The target was an Escherichia coli protein containing a prokaryotic-type glycosyltransferase 2-like domain, and the sequence used may represent only one domain of it. Its binding site combined an exposed strand edge, a neighbouring hydrophobic patch and a flanking helix.

Target sequence: MLTIITPVHCTSRNDYLYQRTKYFIENSYIDSKIERIIVDFGSLDSIMEEFKTLSKNKGIEFYSLGLKGESFSIGLCRNYGVTKAKKEFITFQDVDLYAPQSIYKSILLRLSSSKEYNYIESVPCLYLSEDYTEEYKKKESWDDAHNDAYQNYQLKNTQVSRCMLLLRQ

The starting design was a 69-residue minibinder: GRRYRNWLIFEHDDNLLVAVIDLEDNELLVAEITSEQAEAIERDGDFDSVDFDPSGIEEDEDGRQRVRI

In the starting model, binder Q65, V67 and I69 paired backbone to backbone with target S122, I120 and N118. Binder F10, A19 and L28 gathered around target I120, binder L8 lay against target F92, and several binder residues met target R162. All structures were predicted, and each mutation's effect was judged from the computed interface rather than measured. Each variant was made from the working design, the best one up to that point.

## Variant 1: I21R+L28M

Binder I21 rested against target R162, while L28 covered target I120, E121, S122 and M164. Replacing them with arginine and methionine gave a predicted loss, and the starting design was retained. No reliable binding arrangement emerged. A new positive charge beside target R162 was a plausible cause, although the pair alone could not establish that.

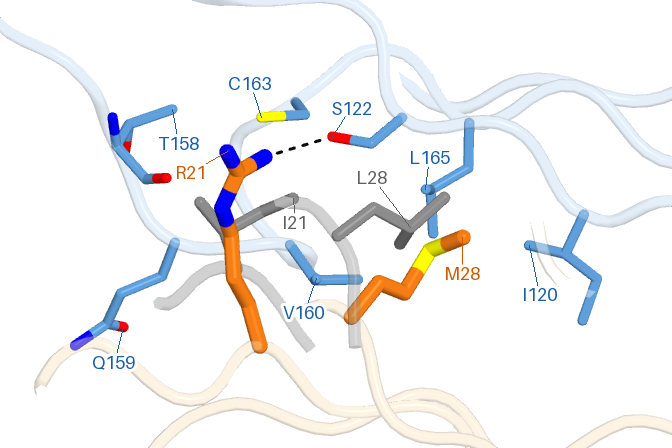
I21R+L28M is shown near target I120, S122, V160 and C163, with old side chains gray, new ones orange and target residues blue. These views use one predicted model apiece and draw its polar contacts as dashes; the text follows the consensus of the predictions, so the two can differ.

## Variant 2: H12K+L28M

The same methionine was next paired with lysine in place of binder H12, which had no consistent target contact. Predicted affinity was essentially unchanged, and neither mutation was kept. K12 grazed target N118, and M28 held target I120, E121 and S122 but not M164. A flexible hydrophobic residue thus seemed acceptable at position 28, pointing to I21R as the likelier source of the earlier loss.

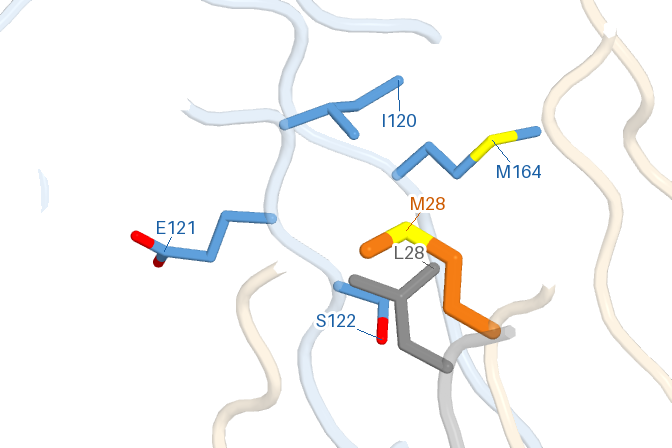
L28M is shown with target I120, E121, S122 and M164.

## Variant 3: A19W

Binder A19, a strand residue touching target I120, became tryptophan. Predicted affinity was lower, so alanine stayed. The binder could not be placed with confidence, perhaps because an indole ring needed more room than the cluster around I120 offered.

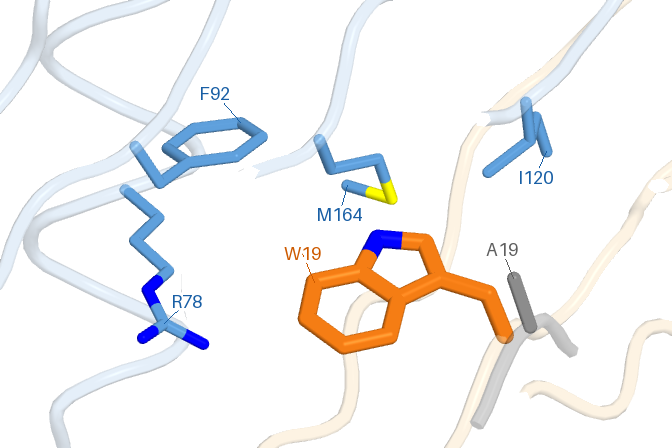
A19W is shown with target R78, F92, I120 and M164.

## Variant 4: E58T

Threonine replaced E58, which lay in the binder's fourth strand and only brushed target Y119. The prediction hardly moved, and the mutation was set aside. T58 made no lasting contact. Binder R66 gained a salt bridge to target E121 but approached the like-charged R110, while binder R68 lost its hydrogen bond to Y119. These shifts may have offset one another.

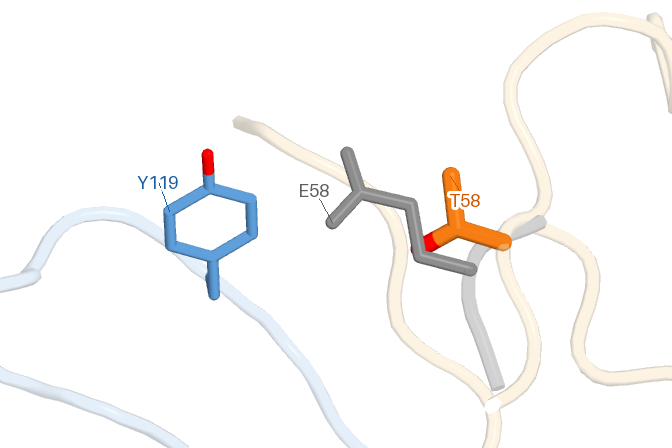
E58T is shown beside target Y119.

## Variant 5: V20I

Binder V20, in marginal contact with target M164, was enlarged to isoleucine. There was no clear predicted gain or loss, and valine remained. I20 had no steady partner, suggesting that this strand position contributed little to recognition. A backbone hydrogen bond between binder W7 and target R78 disappeared without evident cost.

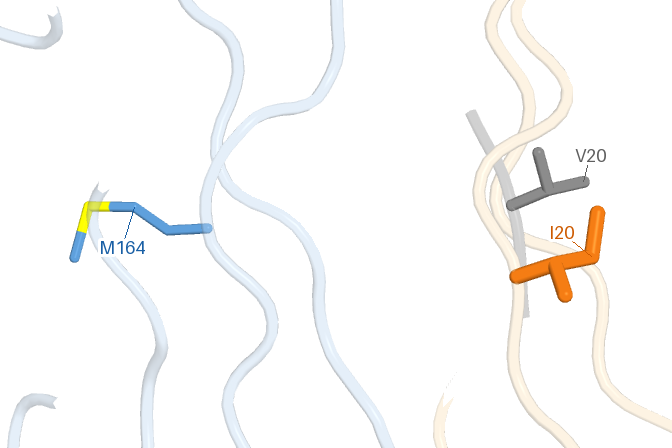
V20I is shown beside target M164.

## Variant 6: E59A

Binder E59, which formed a salt bridge from the fourth strand to target R162, was cut back to alanine. Predicted affinity stayed about level, and the mutation was not adopted. A59 had no persistent target contact. The bridge was probably worth little, as is common when charged groups must give up water to pair.

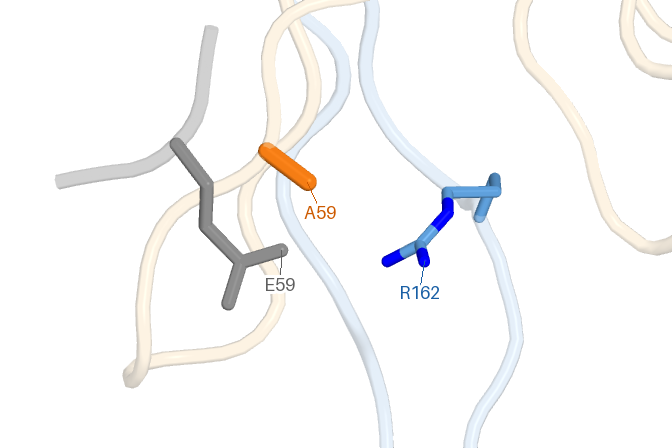
E59A is shown beside target R162.

## Variant 7: V67F+R68L

Both mutations fell on the binder's pairing strand, where V67 shared a backbone hydrogen bond with target I120, and R68 lay against target Y119 and hydrogen bonded to it. The result was a predicted loss, and both were discarded. No dependable complex was modelled. Phenylalanine may have crowded the strand pairing, or leucine may have suited Y119 poorly.

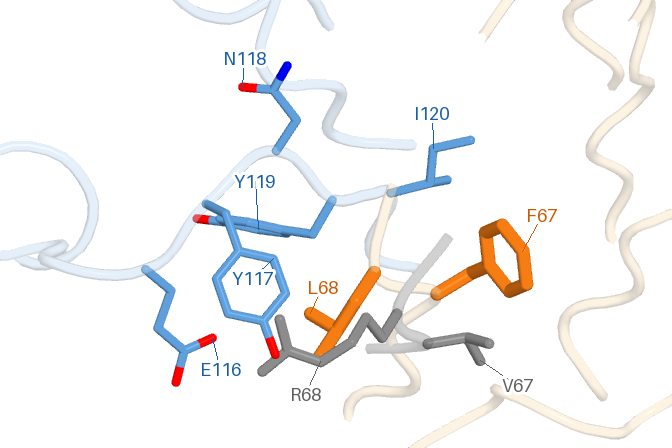
V67F+R68L is shown along target E116 through I120.

## Variant 8: R68E

Binder R68, the partner of target Y119, was now reversed in charge. This left predicted affinity much the same, and the starting design remained the working design. E68 still leaned on Y119 but lacked the hydrogen bond. Neither that bond nor the positive charge appeared essential, which cast more suspicion on V67F in the preceding pair.

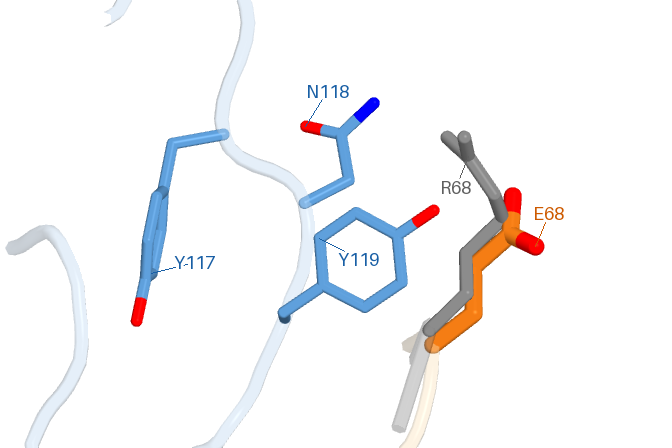
R68E is shown with target Y117, N118 and Y119.

## Variant 9: R5D+N26K

Binder R5 reached from a loop to target Y127, while N26, in the third strand, lay against target R162 and made a backbone hydrogen bond with it. Changing them to aspartate and lysine produced a large predicted gain, and this variant became the working design.

The new residues made only light contacts, D5 with target I74 and G75, and K26 with target T158 and V160. More happened along the target helix: binder W7 settled against L76, L8 met R78, and I9 gained a backbone hydrogen bond to N79. W7 gave up its backbone bond to R78, and L28 left target S122. The gain may have come from this reseating of the binder, but it could not be assigned to either mutation alone.

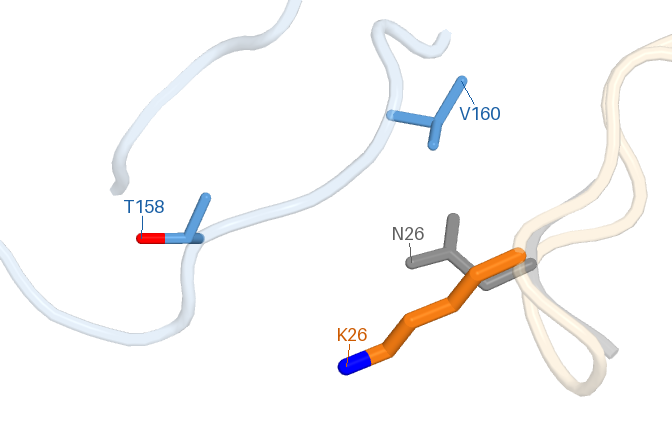
N26K is shown near target T158 and V160, with the old binder laid onto the new pose.

## Variant 10: W7L+E11N

Binder W7 now lay across target G75 and L76, whereas E11 had no regular target partner. Substituting leucine and asparagine brought a large predicted loss, and the pair was rejected. L7 only skimmed target R78, N11 remained unengaged, and binder N6 lost its backbone hydrogen bond to R78, although binder R64 gained contact with target R110. Removal of the broad indole from the helix seemed the likelier cause.

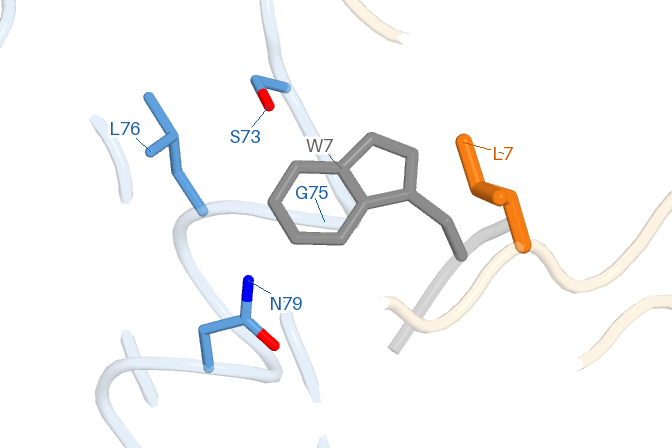
W7L is shown with target S73, G75, L76 and N79.

## Variant 11: W7S+G63L

Serine replaced binder W7 over target G75 and L76, and leucine replaced G63, which lightly touched target P124. Predicted affinity was much lower, and neither was kept. The model found no convincing placement. Serine would offer little packing surface, while losing glycine might have strained the binder's backbone, so either could have contributed.

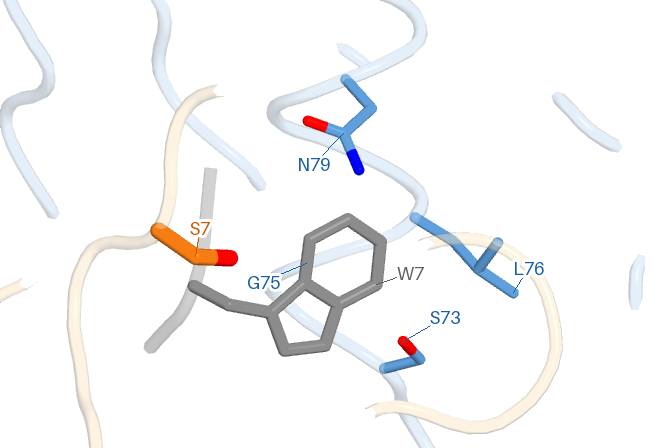
W7S is shown with target S73, G75, L76 and N79.

## Variant 12: L8A+R68H

Binder L8 sat among target R78, N79, F92 and L167, and R68 still engaged target Y119. Their conversion to alanine and histidine caused a large predicted loss, leaving the working design as it was. The binding geometry became uncertain. Since position 68 had earlier tolerated glutamate, lost hydrophobic packing at position 8 was the more plausible explanation, though it was not isolated.

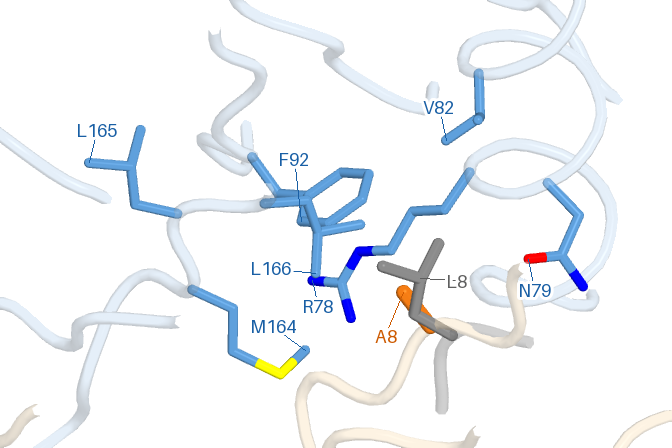
L8A is shown with target R78, N79, V82 and F92.

## Variant 13: K26D

Binder K26, in glancing contact with target T158 and V160, became aspartate. Predicted affinity fell sharply, and lysine was retained. D26 just reached target S161, and the helix contacts gained in variant 9 vanished: binder W7 with L76, L8 with R78, and I9 with N79. Position 26 therefore seemed to influence how the whole binder sat, although its own sparse contacts did not explain why.

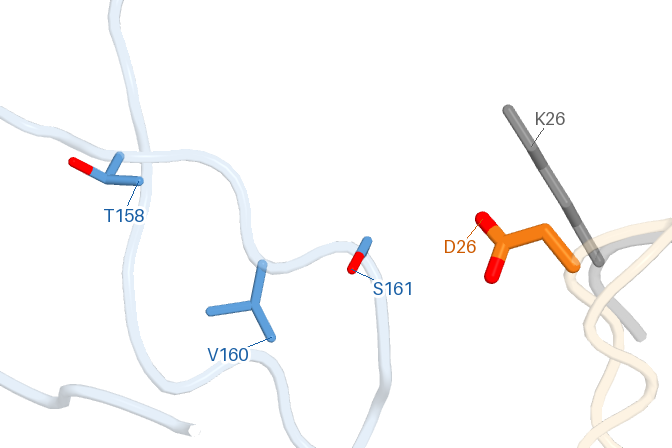
K26D is shown with target T158, V160 and S161.

## Variant 14: W7L

Leucine again replaced binder W7 on target G75 and L76, this time alone. A large predicted loss followed, so tryptophan stayed. L7 formed a backbone hydrogen bond to target R78 but did not reproduce the packing, and binder N6 lost its own bond to R78. Farther away, binder R66 traded a hydrogen bond to target Y119 for a salt bridge with E116. W7L was thus sufficient for a loss like that of variant 10, probably because a flat ring can cover the surface at a glycine better than a branched chain can.

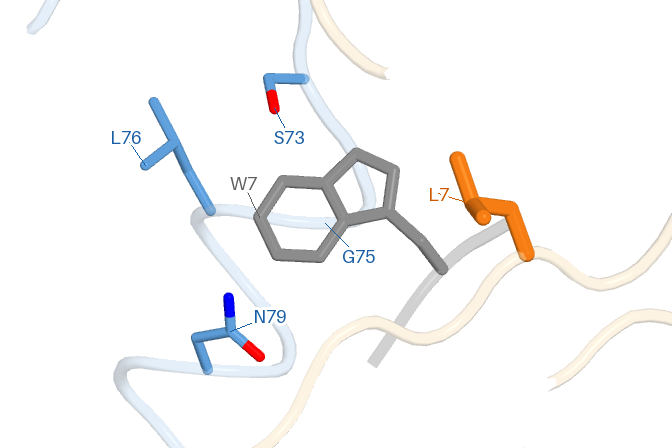
W7L is shown beside target S73, G75, L76 and N79.

## Variant 15: V67W

Binder V67, paired through its backbone with target I120, was enlarged to tryptophan. The variant had far lower predicted affinity and was dropped. The backbone bond survived, and new contacts joined binder W7, R64 and I69 to target N79, R110 and I120, respectively, while binder L8 left target R78. These changes did not readily explain the loss, but together with variant 7 they suggested that aromatic bulk fitted poorly here.

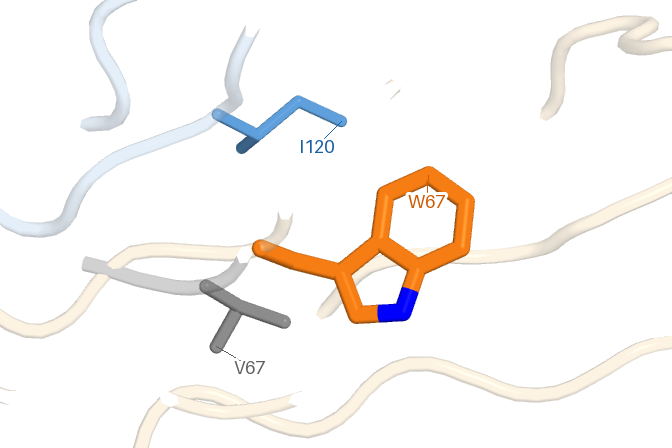
V67W is shown beside target I120.

## Variant 16: D5V

Valine replaced binder D5, which sat at the fringe of target I74 and G75. The predicted loss was large, and aspartate was preserved. No trustworthy pose was available to inspect. Those target residues begin a helix, where negative charge is often favorable, which might explain why aspartate suited the position.

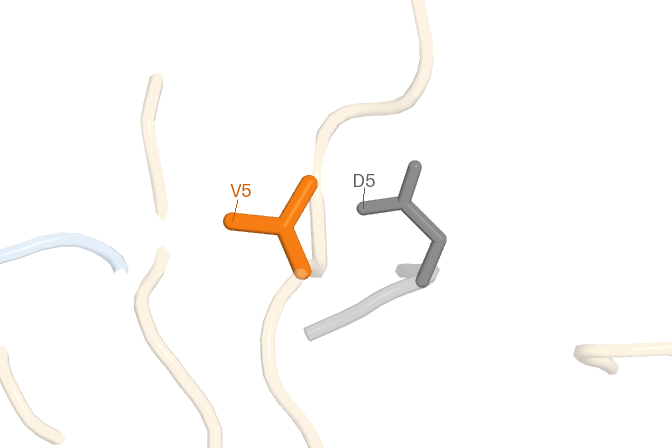
D5V is shown with the variant laid onto the earlier design's pose, with no target residue close enough to be drawn.

## Variant 17: L28E+D62I

Binder L28, now resting on target E121, became glutamate, and loop residue D62, scarcely touching target P124, became isoleucine. Predicted affinity dropped steeply, and neither mutation went forward. The complex was poorly defined. Repulsion between E28 and target E121 would fit the earlier tolerance of neutral methionine, but disturbance of the binder's loop remained possible.

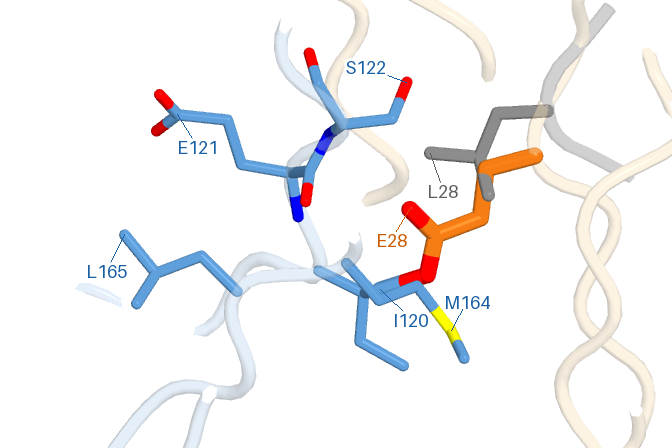
L28E is shown with target I120, E121, S122 and M164.

## Variant 18: W7S+E42W

Binder W7, on target G75 and L76, became serine, while E42, a binder helix residue at the edge of L76, became tryptophan. The combination gave a large predicted loss and was not retained. No credible docking arrangement resulted. A tryptophan supplied from position 42 apparently could not stand in for the one in the loop, and may have caused crowding of its own.

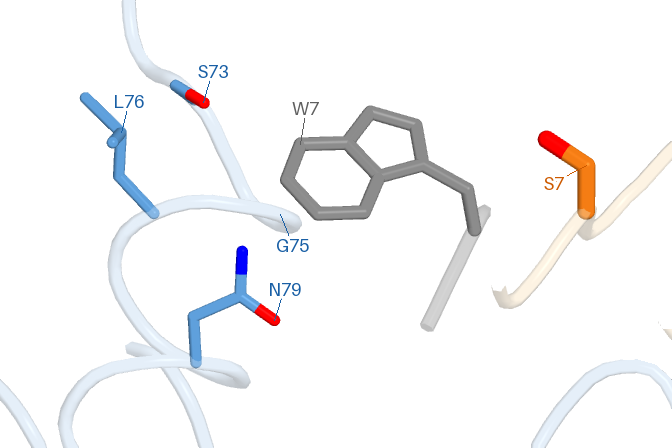
W7S is shown beside target S73, G75, L76 and N79.

## Variant 19: L8V

Binder L8, in contact with target R78, N79, F92 and L167, was shortened to valine. Predicted affinity was higher, and the mutation joined the working design. V8 kept only F92, but binder A19, V30 and I69 now closed onto target I120, while binder R64 lost a salt bridge with target E121. Valine favors strands, and its smaller size may have let the binder settle closer while preserving packing that alanine could not supply.

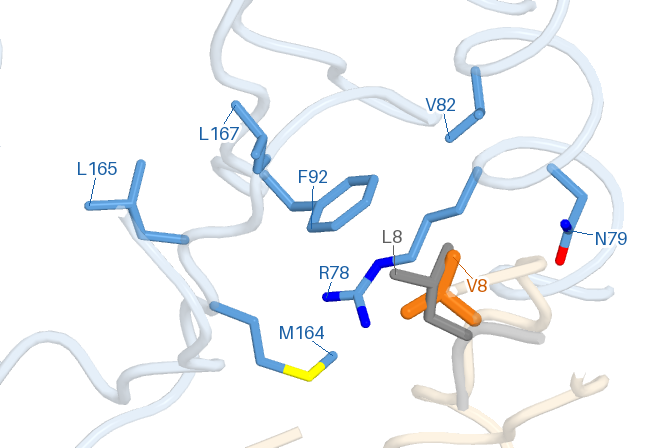
L8V is shown with target R78, N79, F92 and L167.

## The resulting design

The best design carried R5D+N26K+L8V, with a confidently modelled interface and a large predicted gain over the start.

Final sequence: GRRYDNWVIFEHDDNLLVAVIDLEDKELLVAEITSEQAEAIERDGDFDSVDFDPSGIEEDEDGRQRVRI

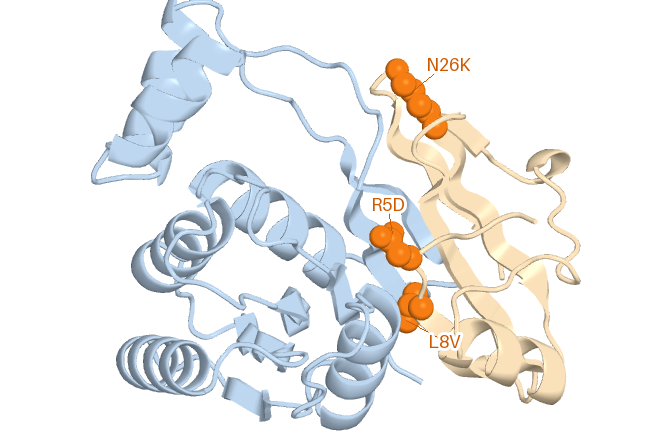
The whole final complex is shown with the target pale blue, the binder pale orange and the side chains that differ from the start as orange spheres.

The predictions favored a binder that joined the target's strand edge while also holding its helix. Binder Q65, V67 and I69 supplied the backbone pairing, and F10, A19, L28 and V30 surrounded target I120 with nonpolar side chains. Compact residues were preferred at positions 19 and 67, and uncharged hydrophobic ones appeared to suit 21 and 28. Near the helix, the models favored tryptophan at position 7 over target G75 and L76, valine at 8 against target F92, and aspartate at 5, whose backbone finally bonded to that of G75. Lysine was favored at 26, beside target V160.

The predictions disfavored shrinking W7, placing tryptophan at 19 or 67, valine at 5 or aspartate at 26. Paired mutations also cautioned, less firmly, against alanine at 8, arginine at 21 and glutamate at 28. The E59 salt bridge and R68 hydrogen bond were dispensable in the starting design, suggesting that close fit mattered more to predicted affinity than those polar side-chain contacts.